Mutating a minibinder against an Enterobacteriaceae transposase

Target, a transposase from Enterobacteriaceae (possibly a single domain): MSKPKYPFEKRLEVVNHYFTTDDGYRIISARFGVPRTQVRTWVALYEKHGEKGLIPKPKGVSADPELRIKVVKAVIEQPMSLTQAAAHFMLA

Starting binder: SSPMEERRNIIRYLERQFGPMKGRLIFNTMHNLGAAENGVDPDDEDEVEEALKDMIPLMYETLARLGLDVEAARRQ

Predicted complex (target, then binder):
Amino acid sequence: MSKPKYPFEKRLEVVNHYFTTDDGYRIISARFGVPRTQVRTWVALYEKHGEKGLIPKPKGVSADPELRIKVVKAVIEQPMSLTQAAAHFMLA
Amino acid sequence: SSPMEERRNIIRYLERQFGPMKGRLIFNTMHNLGAAENGVDPDDEDEVEEALKDMIPLMYETLARLGLDVEAARRQ
């Protein structure tokens, strides 16, 4: 598995700085070398989920185009209620 | 057209064909798998933005191979 671009410790450091200072997203972005939109996203994830929201999601383990087509076909063919439940809790 | 415009067109097409929730789920599925195929974190906005030009053709390929109307998607 490839390493995340921003490890958990960096994300937590950025978010802690946001909540312990008066610095806005622009200043934090410049200070930590992280895009402003990424800082905003981490702050939102932390507010919603706490520290666990900052755990990097693993990048895809398989780069398989045939898998993509099979999985998308399965999503198209699934009953909408199962699809809606999965989407509701796991989007983004 | 820009990769961002093509992304919007694909989302609109899927939402029209399958409804807003299922259409968005189908899009997110292609997005996450396309990000994996390009070696990018689907939640990293900078990596995705740089890779979008390479991810969009994968989405069109997926639509075409599933028998969906790629030209209708481009016209959204």
């Amino acid at each position: 598995m490839s390493k995340p671009k921003y490890p958990f410790e960096k994300r937590l450091e950025v978010v802690n700085h946001y909540f312990t200072t008066d610095d806005g997203y622009r200043i934090i972005s410049a200070r930590f070398g992280v895009p402003r939109t990424q800082v905003r996203t981490w702050v939102a994830l932390y507010e919603k989920h706490g520290e666990k929201g900052l755990i990097p999601k693993p990048k895809g383990v398989s780069a398989d185009p045939e898998l993509r087509i099979k999985v998308v076909k399965a999503v198209i063919e699934q009953p909408m209620s199962l699809t809606q439940a999965a989407a509701h809790f796991m989007l983004a | 057209s820009s990769p961002m415009e093509e992304r919007r067109n694909i989302i609109r097409y899927l939402e029209r064909q399958f409804g807003p929730m299922k259409g968005r789920l189908i899009f997110n599925t292609m997005h996450n798998l396309g990000a994996a195929e390009n070696g990018v974190d689907p939640d990293d906005e900078d990596e995705v933005e740089e890779a979008l030009k390479d991810m969009i053709p994968l989405m069109y390929e997926t639509l075409a191979r599933l028998g969906l109307d790629v030209e209708a998607a481009r016209r959204q």

All structures and binding changes here are a computer model's predictions, not measurements.

Do G39→A, E45→Q and E61→I together weaken or strengthen binding? They are predicted to weaken it. In the starting binder, loop residue G39 grazes target K59, while on helix 3, E45 brushes target T37, Q38 and T41 and E61 forms a salt bridge with target R68. Isoleucine cannot keep that charge pair, a possible cost, but the variant has no reliable pose to inspect.

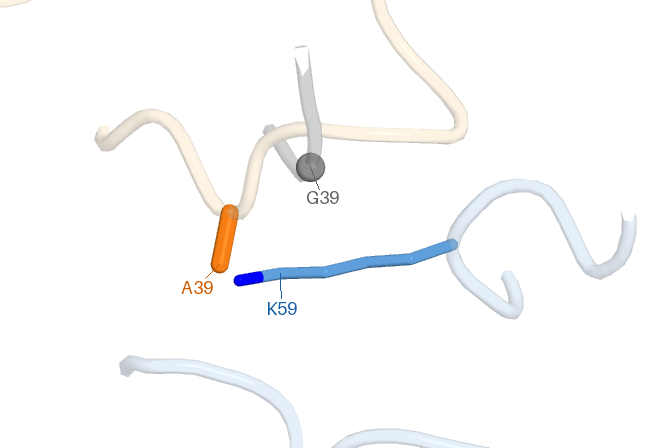
G39→A by target K59, overlaid on the earlier pose, with old side chains gray, new ones orange and target residues blue. Only one of the repeated predictions is pictured each time, with dashes for its possible hydrogen bonds; only those that persist from model to model count as bonds in the text.

How does the variant with L33→D, D41→Y and D46→W compare with the working design, still the starting binder? Its predicted affinity falls short. Binder L33, on helix 2, rests against target R68 and V71, D41 skims target R11, K57 and K59, and D46 meets target P35. No clear pose emerges, though a charge beside valine may be a poor substitute for leucine.

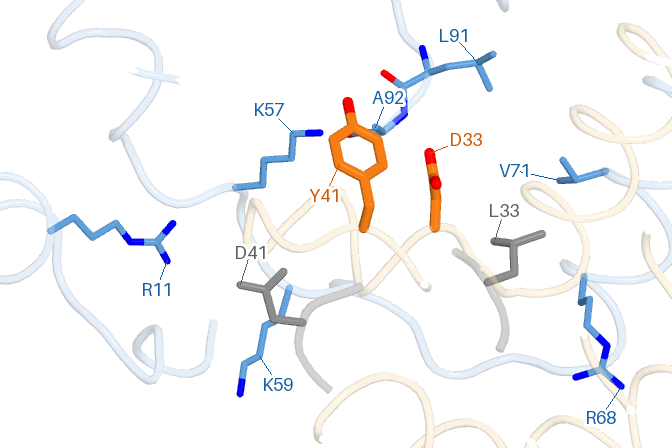
L33→D and D41→Y on the earlier pose, with target residues including R11, K57, K59, R68 and V71.

Where does the variant with M21→P and E61→H land relative to the working design? About on par in predicted binding, and it is not kept. The pose shifts, binder position 21 loses its faint contact with target Q84, and H61 only grazes target R68 and I69. The E61 salt bridge therefore seems dispensable here.

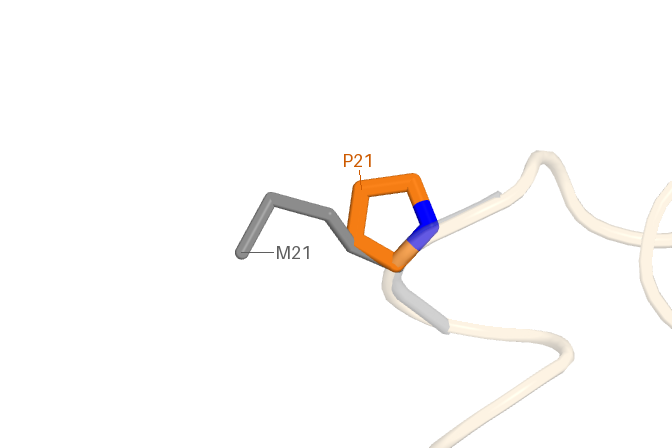
M21→P, with the old binder laid onto the new pose and no target residue close enough to draw.

Is the variant with E37→R, D41→N and D44→S a downgrade? Yes, by prediction. Binder E37, on helix 2, touches target A63 and pairs with target R68, while the loop aspartates lightly touch a lysine-rich area of the target. The new pose is uncertain, but removing acids and adding arginine plausibly suits this positive surface poorly.

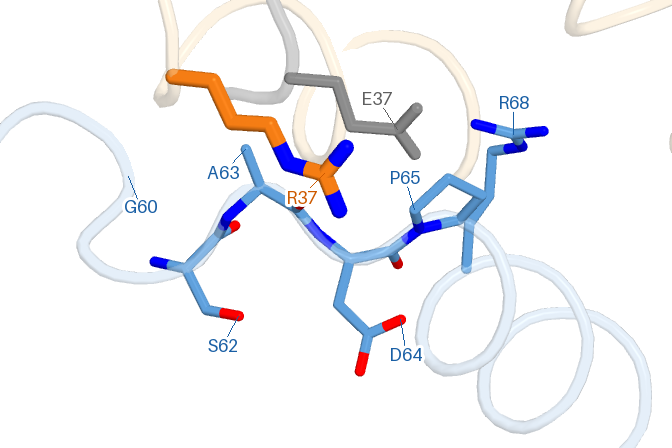
E37→R on the earlier pose, near target S62, A63, D64 and R68.

What do E37→K, D44→E and E45→F do to binding? They weaken it in the model, which finds no dependable pose. Binder D44 and E45 have only glancing contacts to lose, including with target Q38. Lysine at 37 again reverses the charge facing target R68, making repulsion a reasonable suspect.

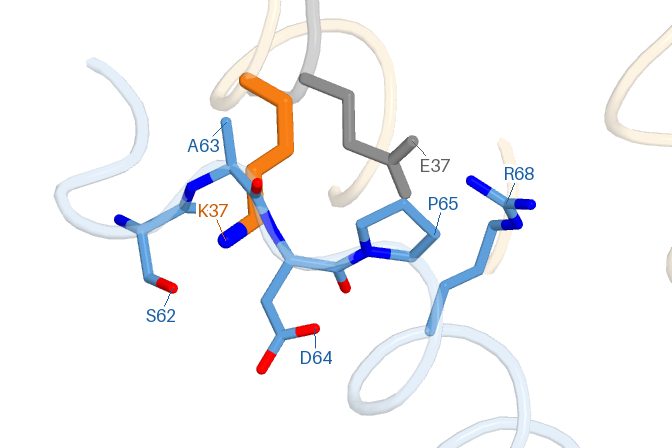
E37→K on the earlier pose, beside target S62, A63, D64 and R68.

Do G39→D and T62→E weaken or strengthen binding? They greatly strengthen predicted binding, and this becomes the working design. Where glycine hardly reached the target, binder D39 lies against target K5 and Y6, hydrogen-bonds to K5 through backbone and forms a salt bridge with R11. On helix 3, E62 trades threonine's hydrogen bond to target R68 for a salt bridge, and contact with V72 for I69.

The pose shifts too: binder A36 gains a backbone hydrogen bond to target Q38, while binder E37 loses its salt bridge. Both new acids find arginines, so either could contribute.

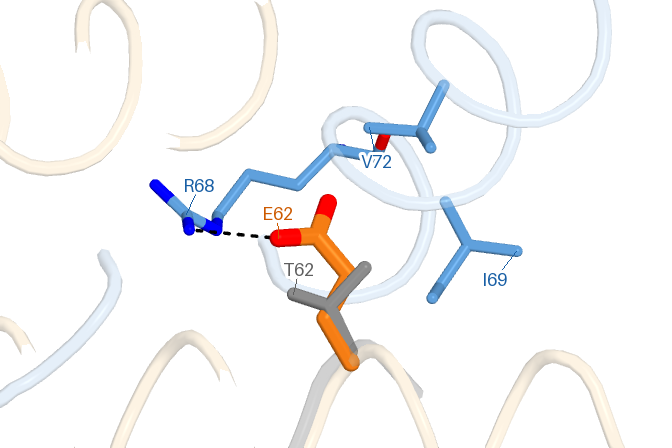
T62→E with target R68, I69 and V72, the old binder laid onto the new pose.

How does the variant with A36→H, E37→L and L66→F compare with the working design? It falls far short in predicted affinity, with no settled pose. Binder A36 fits against target Q38 and T41, E37 hydrogen-bonds to the backbone of target A63, and L66 covers target I69, V72, K73 and I76. Larger rings may crowd these sites, and leucine's side chain cannot make that hydrogen bond.

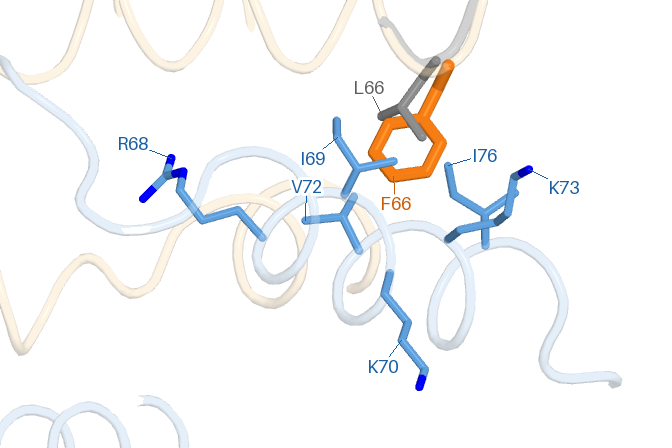
L66→F on the earlier pose, among target residues including I69, V72, K73 and I76.

Where does the variant with E37→G, E47→Y and L58→A land? Far below the working design in predicted binding. The mutations remove the binder side chain reaching target S62, A63 and R68, the acid paired with target K5, and the leucine against target G60 and S62. Without a trustworthy pose, their costs cannot be separated.

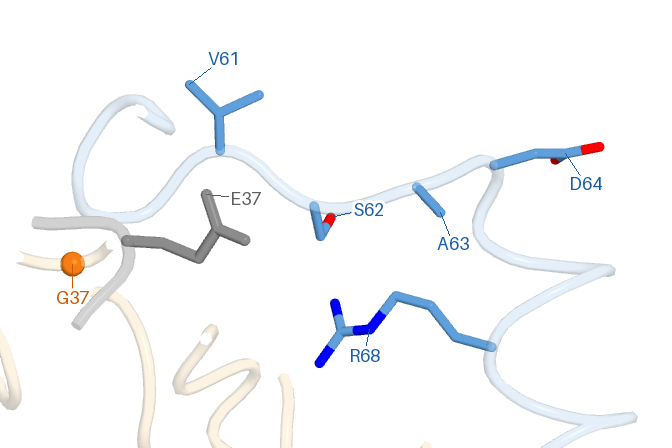
E37→G near target S62, A63 and R68.

Should the variant with M30→V, G34→Y and D39→Q count as a downgrade? Yes, a large predicted one, and its placement is unresolved. Binder M30 touches target V72, and G34 just reaches target R68. Valine is shorter, tyrosine is much bulkier, and glutamine at 39 lacks the charge that pairs with target R11. Any of these could matter.

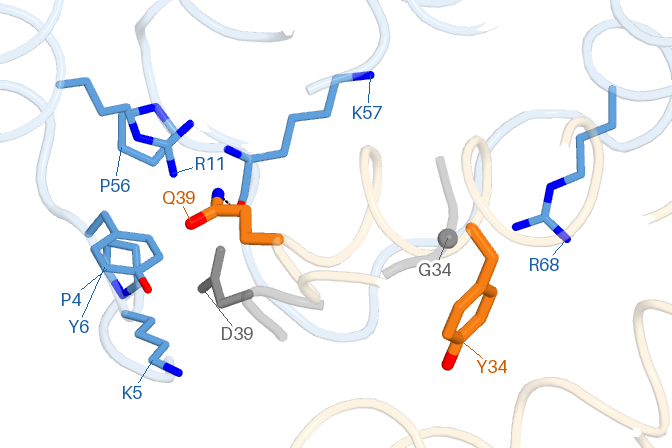
D39→Q and G34→Y, with target residues including K5, Y6, R11 and R68.

What do L25→K and E37→K do to binding? They sharply weaken it in the prediction, leaving no convincing pose. Binder L25, on helix 2, sits against target V75, and E37 against target S62 and R68. Lysines would presumably bring charge to a greasy contact and repulsion near an arginine.

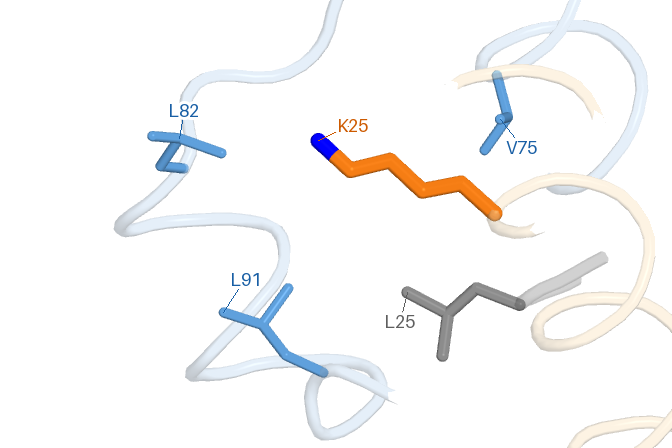
L25→K with target V75, L82 and L91.

Do L25→I, E62→T and R65→Y weaken or strengthen binding? They strengthen it in the model, and all are carried forward. Binder residue 25 moves from target V75 to T83 and A87, and Y65 keeps arginine's contact with target I69 without its charge. T62 returns to target V72, giving up the R68 salt bridge, which binder E37 regains. An acid at 62 is thus unnecessary here, hinting that D39 matters more in the earlier gain.

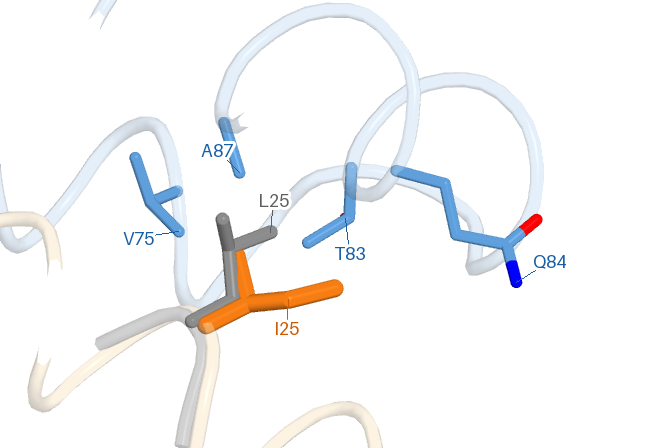
L25→I with target V75, T83, Q84 and A87.

How does the variant with D39→G and L58→D compare with the working design? Its predicted affinity is far lower, and no firm pose appears. Glycine removes the binder side chain that engages target K5, Y6 and R11, while aspartate shortens and charges the one touching target G60 and R68. The result fits an anchoring role for D39 without isolating it.

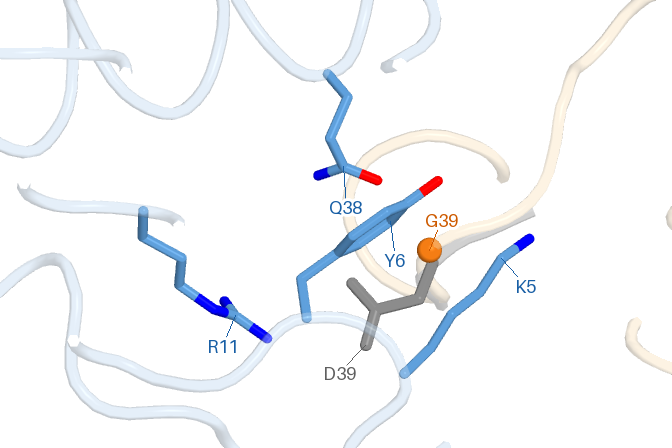
D39→G on the earlier pose, with target K5, Y6, R11 and Q38.

Where does the variant with N28→F, D54→Y and L58→E land? Above the working design in predicted binding, and it takes over. On binder helix 3, Y54 extends aspartate's contact with target K59 to G60, perhaps because a ring covers more of this loop. E58 stays against target R68 but leaves G60, and binder N38 gains a backbone hydrogen bond to target K59. Residue 28 has no lasting target contact before or after, so contacts suggest no role for it.

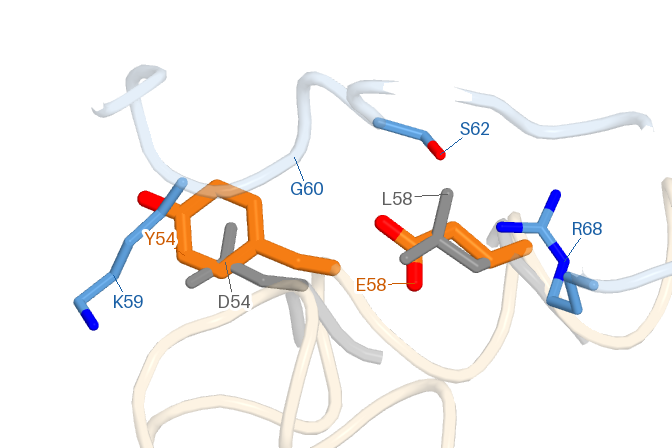
L58→E and D54→Y with target K59, G60, S62 and R68.

Is the variant with F18→L, V40→Y and Y54→S a downgrade? Yes, a steep one by prediction, with no credible pose. It removes the binder's aromatic rings from target I76, met by F18 on helix 1, and from target K59 and G60. It also enlarges loop residue V40, which only skirts target K5, Q38 and K59. Lost surface or crowding could be responsible.

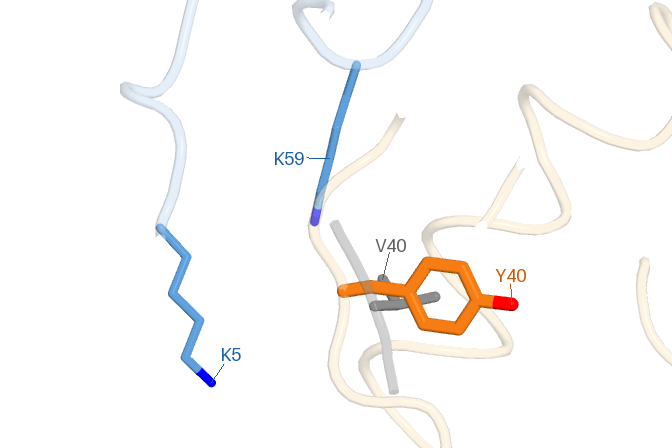
V40→Y near target K5 and K59.

What do M21→Y, D41→Y and T62→D do to binding? They are predicted to weaken it greatly. Binder Y21 loses methionine's contacts with target M80 and Q84, while Y41 adds target K5 and Y6 to its P35 contact. D62 forms a salt bridge with target R68 but leaves V72, and binder E61 loses its own bridge to R68. The new contacts apparently fail to offset the losses.

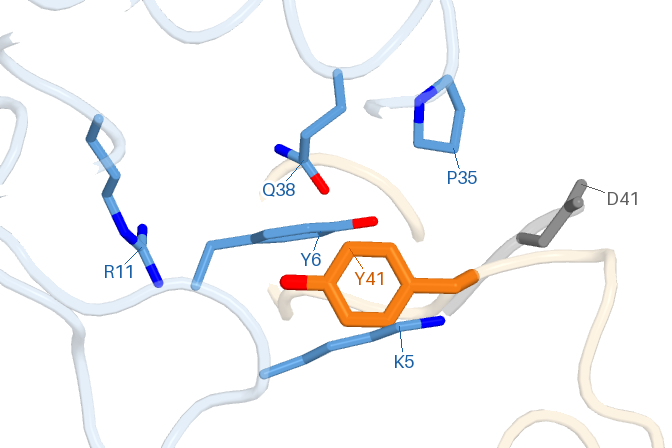
D41→Y with target K5, Y6, R11, P35 and Q38.

Do I25→L and A36→E weaken or strengthen binding? They markedly weaken predicted binding. Binder L25 keeps target T83 and swaps A87 for V75, A86 and M90. E36 hydrogen-bonds to target T41 but loses alanine's contact and backbone bond with Q38. Binder T29, N32 and E37 also lose contacts along helix 2. Since leucine at 25 serves in earlier working designs, bulk at 36 is the likelier problem, though unproven.

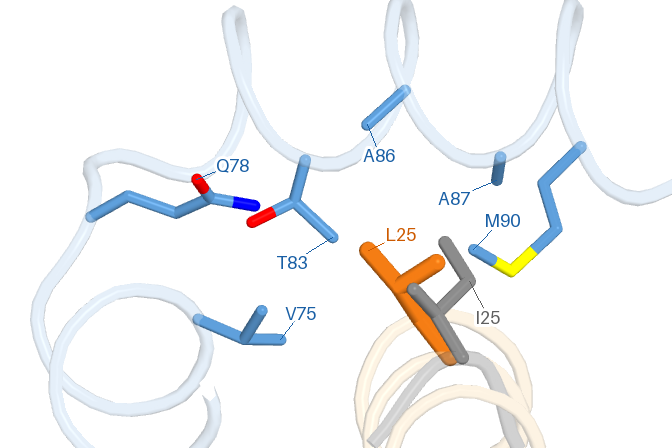
I25→L with target residues including V75, T83, A86, A87 and M90.

How does the variant with E37→Q and Y54→D compare with the working design? It falls far short in predicted affinity. Binder Q37 hydrogen-bonds to target S62, R68 and the D64 backbone but cannot form a salt bridge. Binder D54 pairs with target K59, and E58 with target R68. However, binder T29, N32 and N38 lose their links to target V72, T37 and K59, respectively, suggesting that the new polar bonds come with a poorer overall fit.

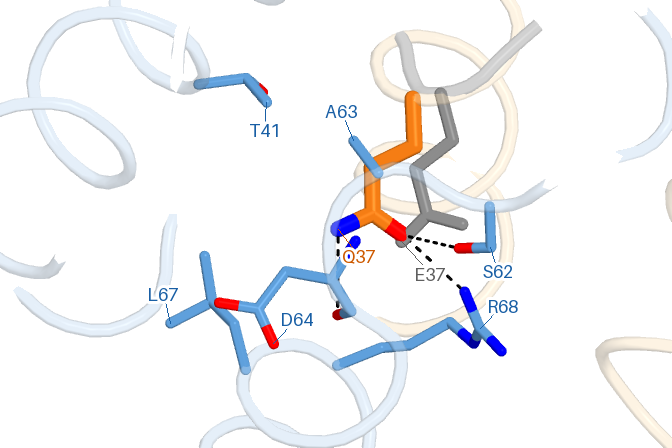
E37→Q with target residues including S62, A63, D64 and R68.

The best design overall carries L25→I, N28→F, G39→D, D54→Y, L58→E and R65→Y. It has a confidently modelled interface and is predicted to bind far better than the start.

Final binder: SSPMEERRNIIRYLERQFGPMKGRIIFFTMHNLGAAENDVDPDDEDEVEEALKYMIPEMYETLAYLGLDVEAARRQ

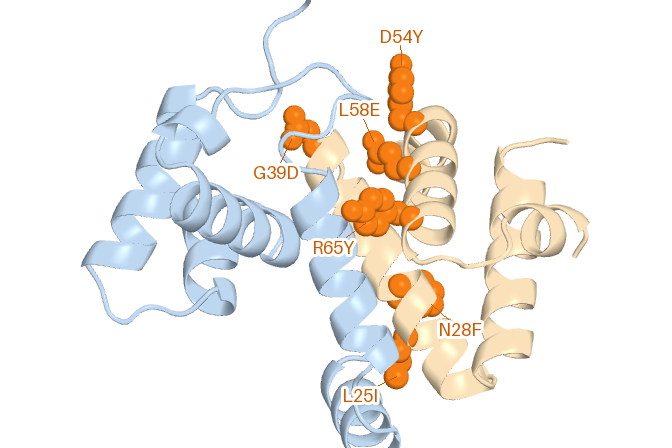
The final complex, with target pale blue, binder pale orange and side chains that differ from the start as orange spheres.

What does this target want from a binder? The predictions favor largely nonpolar side chains along the target helix from I69 to I76, supplied by binder F18, I26, T29, M30, L33, T62, Y65 and L66. Binder M21 and I25 extend that cover toward target M80 and A87, and K22 hydrogen-bonds to the backbone of target I76 and Q78.

They also favor well-placed acids: binder D39 at target R11, E47 at target K5, and E37 at target R68, supported by E58 and E61. A small residue at 36 appears to suit target Q38, and tyrosine at 54 suits target K59 and G60.

The predictions disfavor variants that replace E37 or D39, enlarge A36, or put charge at 25 or 33, and an added salt bridge does not guarantee a gain. Because every trial combines mutations, each of these preferences remains an inference.